# Fitting a nanobody to the repressor NrdR

A surface that mixes hydrophobic and charged side chains poses a chemical problem: a binder must cover the oily groups without stranding the charges away from water. This site on NrdR, a transcriptional repressor from Chromobacterium violaceum, is such a surface, built from helices, strands and loops. All structures and binding outcomes here came from a structure prediction model, and none was measured experimentally.

Target sequence: MKCAFCGNPDTQVIDSRVSEDGSSIRRRRRCPACDKRFTTFETADVRMPQVVKTAGHRSEFDIEKVRTSFLRALHKRPVSTTLVDEAIDRICHKLLQLGEREVSSRQIGEMVMNELARLDKVAYVRFASVYRSFQDISEFTDAIKEIQKSSH

Starting nanobody: QVQLQESGGGLVQPGGSLRLSCAASGFTFSRSDMSWVRQAPGEGREWVSDIDAFFEWPFYADSVKGRFTIARDNVKNTLYLLMDSLKSDDTAVYYCARQVYSEKRGKAVHEIHWGQGTQVTVSS

Residues are numbered sequentially along each chain, not by an antibody scheme. The starting nanobody, which met NrdR mainly through CDR2, served as the first lead.

## F55Q, E56Q and F59Q

Three CDR2 residues became glutamine. Phe55 had rested against the target's helical Val66, Ser69, Ile108, Gly109, Val112 and Phe127, and Glu56 had made a backbone hydrogen bond to target Lys65. Phe59 had covered the target's strand residues Val51 to Lys53 and His57 to Ser59.

Predicted affinity fell, and no reliable pose emerged. Losing two aromatic rings was a plausible cause, though no replacement was isolated.

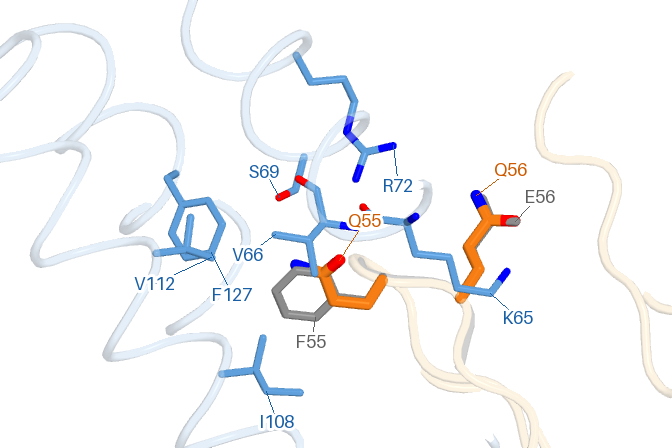
F55Q and E56Q are overlaid on the earlier pose near target Lys65, Val66 and Phe127, with old side chains gray, new ones orange and target residues blue. The close-ups each come from a single predicted structure, whose polar contacts are dashed; the description keeps to bonds found in a majority of the models.

## P58S, F59E and S102Q

This design replaced the strand-covering Phe59, its neighbour Pro58, which contacted target Ser59 and Lys65, and CDR3's Ser102, which grazed target Gln135.

The combination was predicted to be damaging. The model could not place the binder with confidence, perhaps because a carboxylate suited the strand valines poorly.

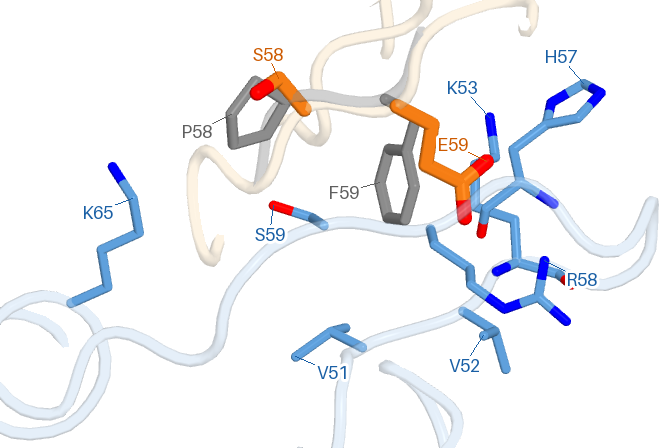
F59E and P58S are overlaid on the earlier pose beside target Val51, His57 and Lys65.

## F54Y, F55Y and W57F

In CDR2, Phe54 had touched target Ser69, Phe127, Val130 and Tyr131, Phe55 the helical patch, and Trp57 target Val51, Phe61, Asp62, Lys65 and Ile108. All three stayed aromatic.

By the model, this design was less likely to bind, and its pose was uncertain. Buried hydroxyls or the smaller ring at 57 may have been responsible.

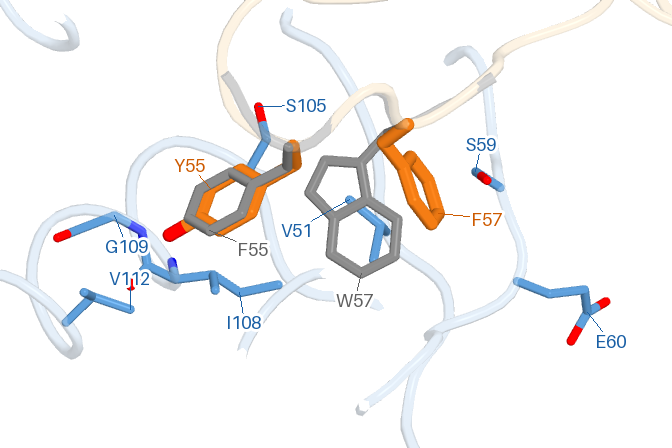
F55Y and W57F are overlaid on the earlier pose near target Val51, Ile108 and Val112.

## F55M

Flexible methionine replaced the binder's Phe55, whose ring had lain against the target helices.

Predicted affinity rose, and this design became the current lead. Met55 kept the ring's contacts except target Phe127. Elsewhere, binder Asp33 gained a salt bridge with target Lys53 and binder Asp52 a hydrogen bond to target Ser105, while Glu56 lost its backbone bond to target Lys65. A pliable hydrophobic chain may have let the loops settle better.

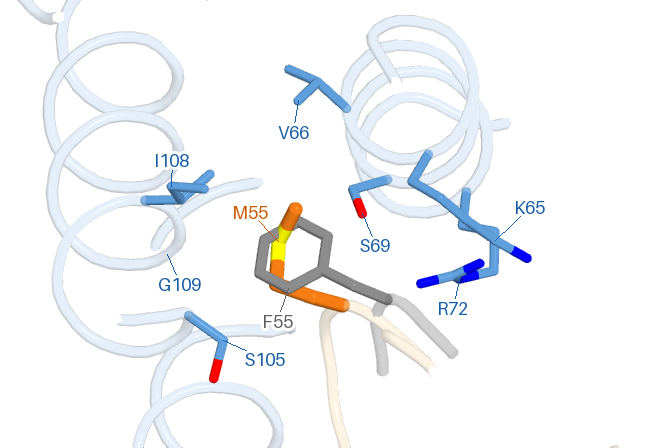
F55M is shown among target Val66, Ser69, Ile108 and Gly109.

## E56Q

In the current lead, CDR2's Glu56 formed a salt bridge with Arg72 on a target helix. Glutamine kept its size but removed the charge.

The predicted effect was strongly negative, with no dependable pose. In this setting, the charge pair seemed to help anchor the loop.

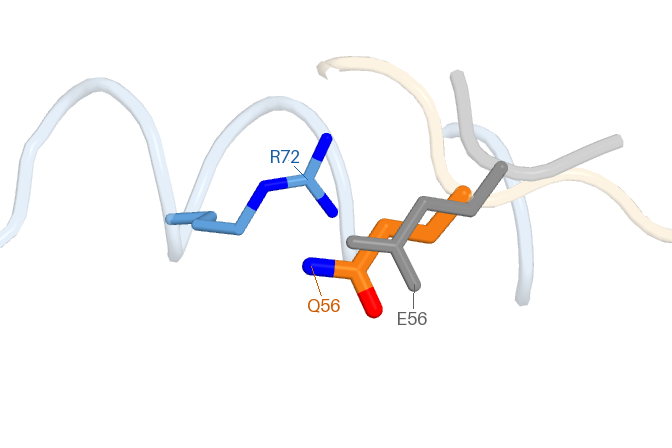
E56Q is shown beside target Arg72.

## D50L, F54M and M55V

Three CDR2 positions changed. Asp50 had touched target Lys53 and hydrogen-bonded to target His57, while Phe54 and Met55 lay against the helices.

The replacements were expected to reduce affinity. The binder adopted a different pose, with Met54 taking over much of Met55's patch, Val55 meeting target Ser105 and Tyr131, and Leu50 lacking a steady partner. The lost polar contact or the shorter chain at 55 may have prompted the rearrangement.

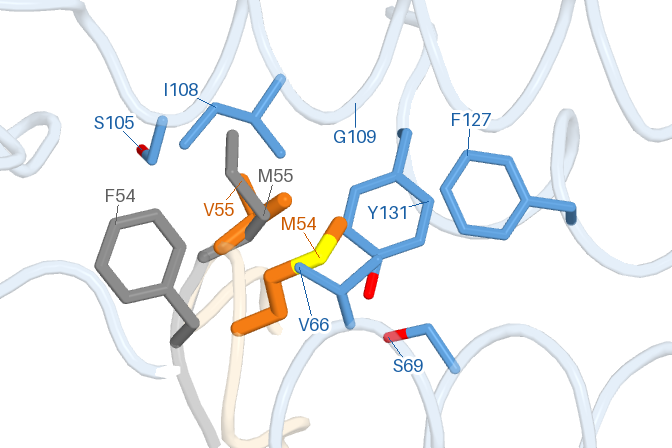
F54M and M55V are shown near target Val66, Ser105 and Tyr131, with the old binder overlaid on the new pose.

## D50N, D52L and S102R

The binder's Asp50 and Asp52 had hydrogen-bonded to target His57 and Ser105, respectively, whereas its Ser102 had no lasting contact.

Predicted affinity fell sharply, and the pose was unresolved. Removing two acids and adding a base probably suited the neighbourhood of target Lys53 poorly.

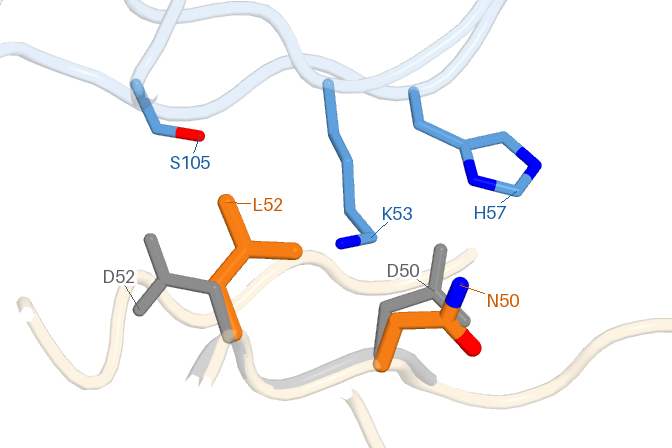
D50N and D52L are overlaid on the earlier pose near target Lys53, His57 and Ser105.

## F59E

Glutamate alone now replaced the binder's Phe59, which had spanned the target strands.

This was predicted to be severely damaging, and the model settled on no pose. The strands apparently favored a broad nonpolar face over a charge that is costly to strip of water.

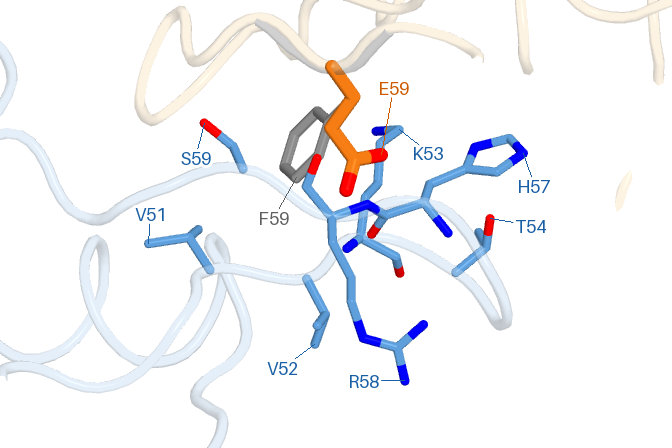
F59E is overlaid on the earlier pose against target Val51, Lys53 and His57.

## D33K

This replacement reversed the charge of CDR1's Asp33, the salt-bridge partner of target Lys53.

The model rated the design far less likely to bind and gave no trustworthy pose. An attraction had probably become a repulsion between lysines.

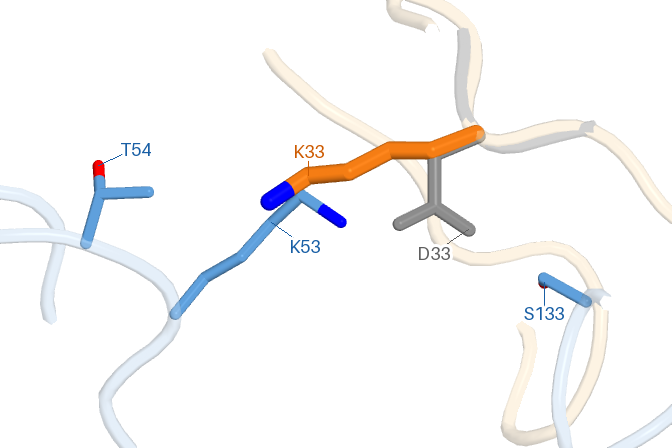
D33K is overlaid on the earlier pose near target Lys53, Thr54 and Ser133.

## F54L

Leucine replaced CDR2's Phe54, which had leaned on target Phe127, Val130 and Tyr131 and made a backbone hydrogen bond to target Arg72.

Predicted affinity rose greatly, so the current lead now carried F54L and F55M. Leu54 kept those hydrophobic partners and added target Gly109, while Met55 gained target Phe127 and a backbone bond to Arg72. The smaller, branched chain may have let both residues nestle closer to the helices.

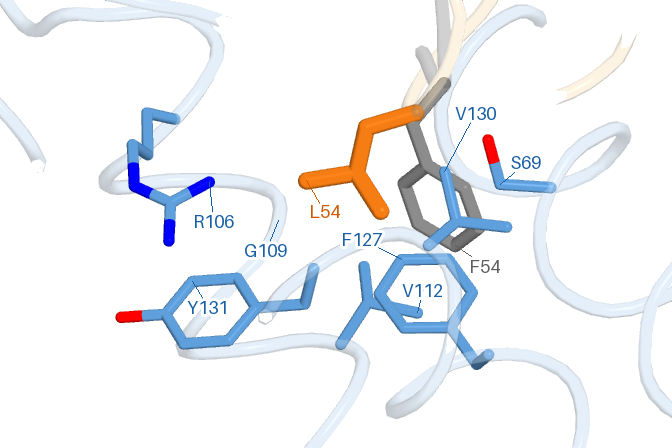
F54L is shown among target Gly109, Phe127, Val130 and Tyr131.

## E56Q alongside Leu54

The binder's Glu56, still paired with target Arg72, was changed to glutamine in this new background.

The replacement was expected to reduce affinity steeply. No clear pose formed, again suggesting that this version of the loop relied on the salt bridge.

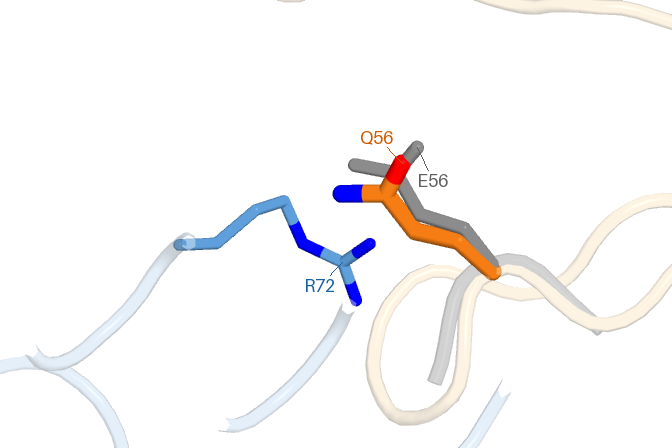
E56Q is overlaid on the earlier pose next to target Arg72.

## D33S

Small, neutral serine replaced the binder's Asp33 opposite target Lys53.

The predicted effect was markedly negative. The pose shifted, Ser33 only brushed target Phe134, and binder Asp50 and Asp52 lost their hydrogen bonds, although Leu54 and Trp57 gained contacts. Since serine and lysine both fared badly, the acid itself probably mattered.

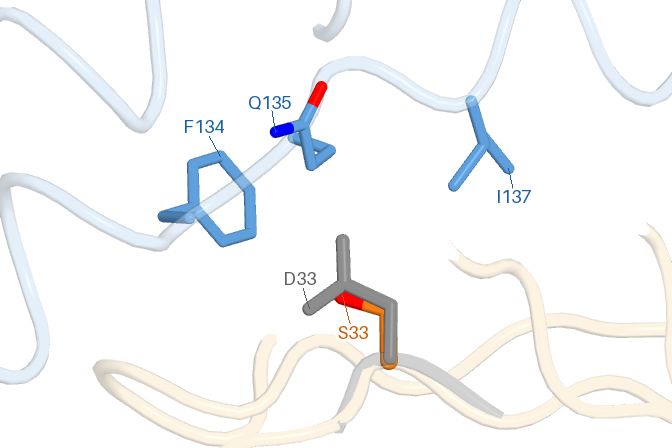
D33S is shown near target Phe134, Gln135 and Ile137, with the old binder overlaid on the new pose.

## S30A, E56Q and A108I

CDR1's Ser30 had skimmed target Val130, Glu56 had paired with target Arg72, and CDR3's Ala108 had no regular partner.

Predicted affinity dropped a long way. In a different pose, binder Ile108 lay against target Leu71, Leu74 and His75, while Ala30 and Gln56 scarcely reached the target. The added hydrophobic group may have favored another site once the salt bridge was gone.

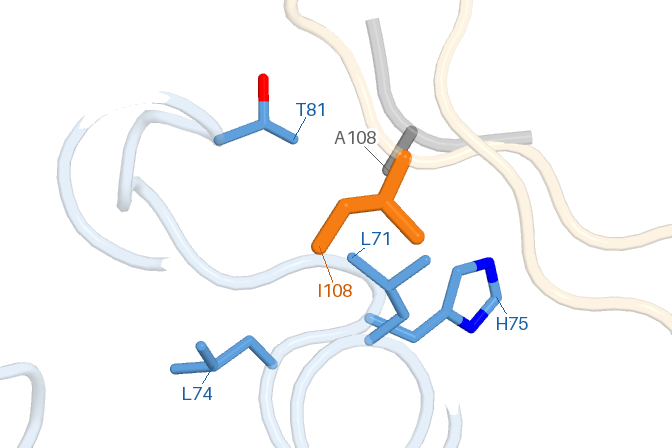
A108I is shown near target Leu71, Leu74 and His75, with the old binder overlaid on the new pose.

## M55F, K107E and A108P

Phenylalanine returned in place of the binder's Met55 on the helical patch, alongside replacements of CDR3's Lys107 and Ala108, neither in steady contact.

The set was predicted to be damaging. Phe55 recovered its original contacts and both CDR3 positions stayed free, but Leu54 lost target Gly109, Glu56 its packing against target Arg72, and Trp57 a hydrogen bond to target Ser59. The ring may have displaced its neighbours, though the CDR3 changes could have contributed.

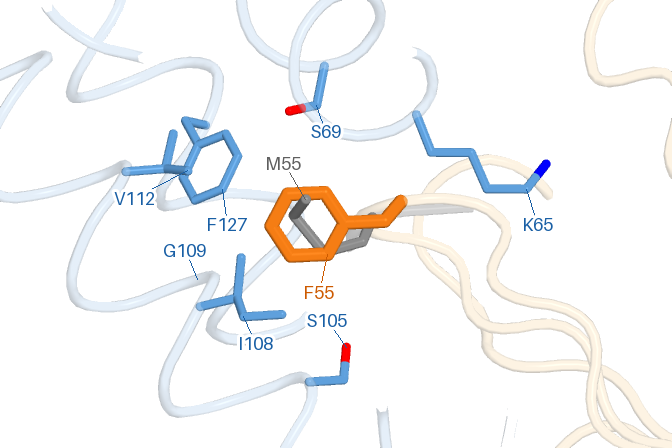
M55F is shown among target Ser69, Ile108, Val112 and Phe127.

## E56Q, P58T and I112Y

The binder's Glu56 had bridged to target Arg72, Pro58 had rested on target Lys65, and CDR3's Ile112 had made no stable contact.

Together the replacements were predicted to be advantageous, and all were kept. Gln56 still lay against target Arg72, Thr58 hydrogen-bonded to target Lys65, and Tyr112 had no steady partner. Met55 gained a backbone bond to target Ser69, Trp57 reached target Ser105, and binder Tyr101 met target Phe134. Threonine's bond may have offset the lost salt bridge, but no design isolated it, and the contacts did not explain any role for Tyr112.

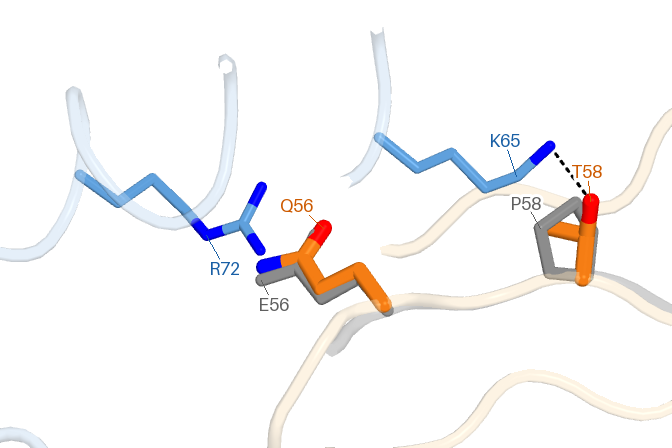
P58T and E56Q are shown beside target Lys65 and Arg72.

## What the predictions favored

The best design carried F54L, F55M, E56Q, P58T and I112Y. Its interface was confidently modelled, and it was predicted to be far more likely to bind than the start.

Final sequence: QVQLQESGGGLVQPGGSLRLSCAASGFTFSRSDMSWVRQAPGEGREWVSDIDALMQWTFYADSVKGRFTIARDNVKNTLYLLMDSLKSDDTAVYYCARQVYSEKRGKAVHEYHWGQGTQVTVSS

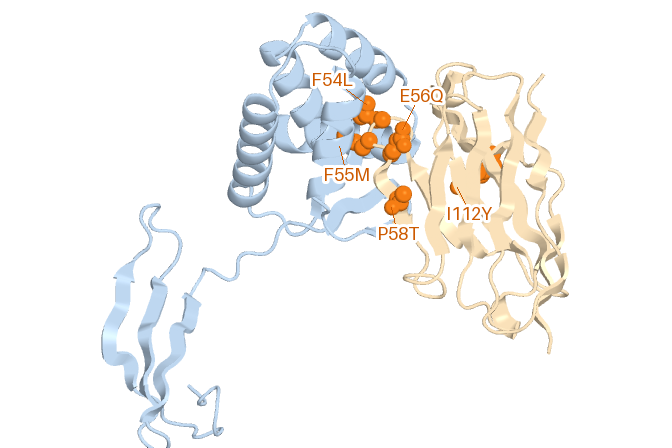
The whole final complex is shown with the target pale blue, the binder pale orange and side chains that differ from the start as orange spheres.

CDR2 carried the interface, supported by CDR3's Tyr101 against target Phe134 to Ile137. The predictions favored nonaromatic hydrophobic chains facing the target helices, leucine at binder position 54 and methionine at 55, with the rings of Trp57 and Phe59 retained toward the strands. They also favored an acid at 33 for target Lys53 and, on evidence from combined replacements only, aspartates at 50 and 52.

The changes to avoid, by the model, were a polar residue at 59, a ring at 55 and loss of the charge at 33. Position 56 favored glutamate, with glutamine tolerated only in the company of Thr58 and Tyr112.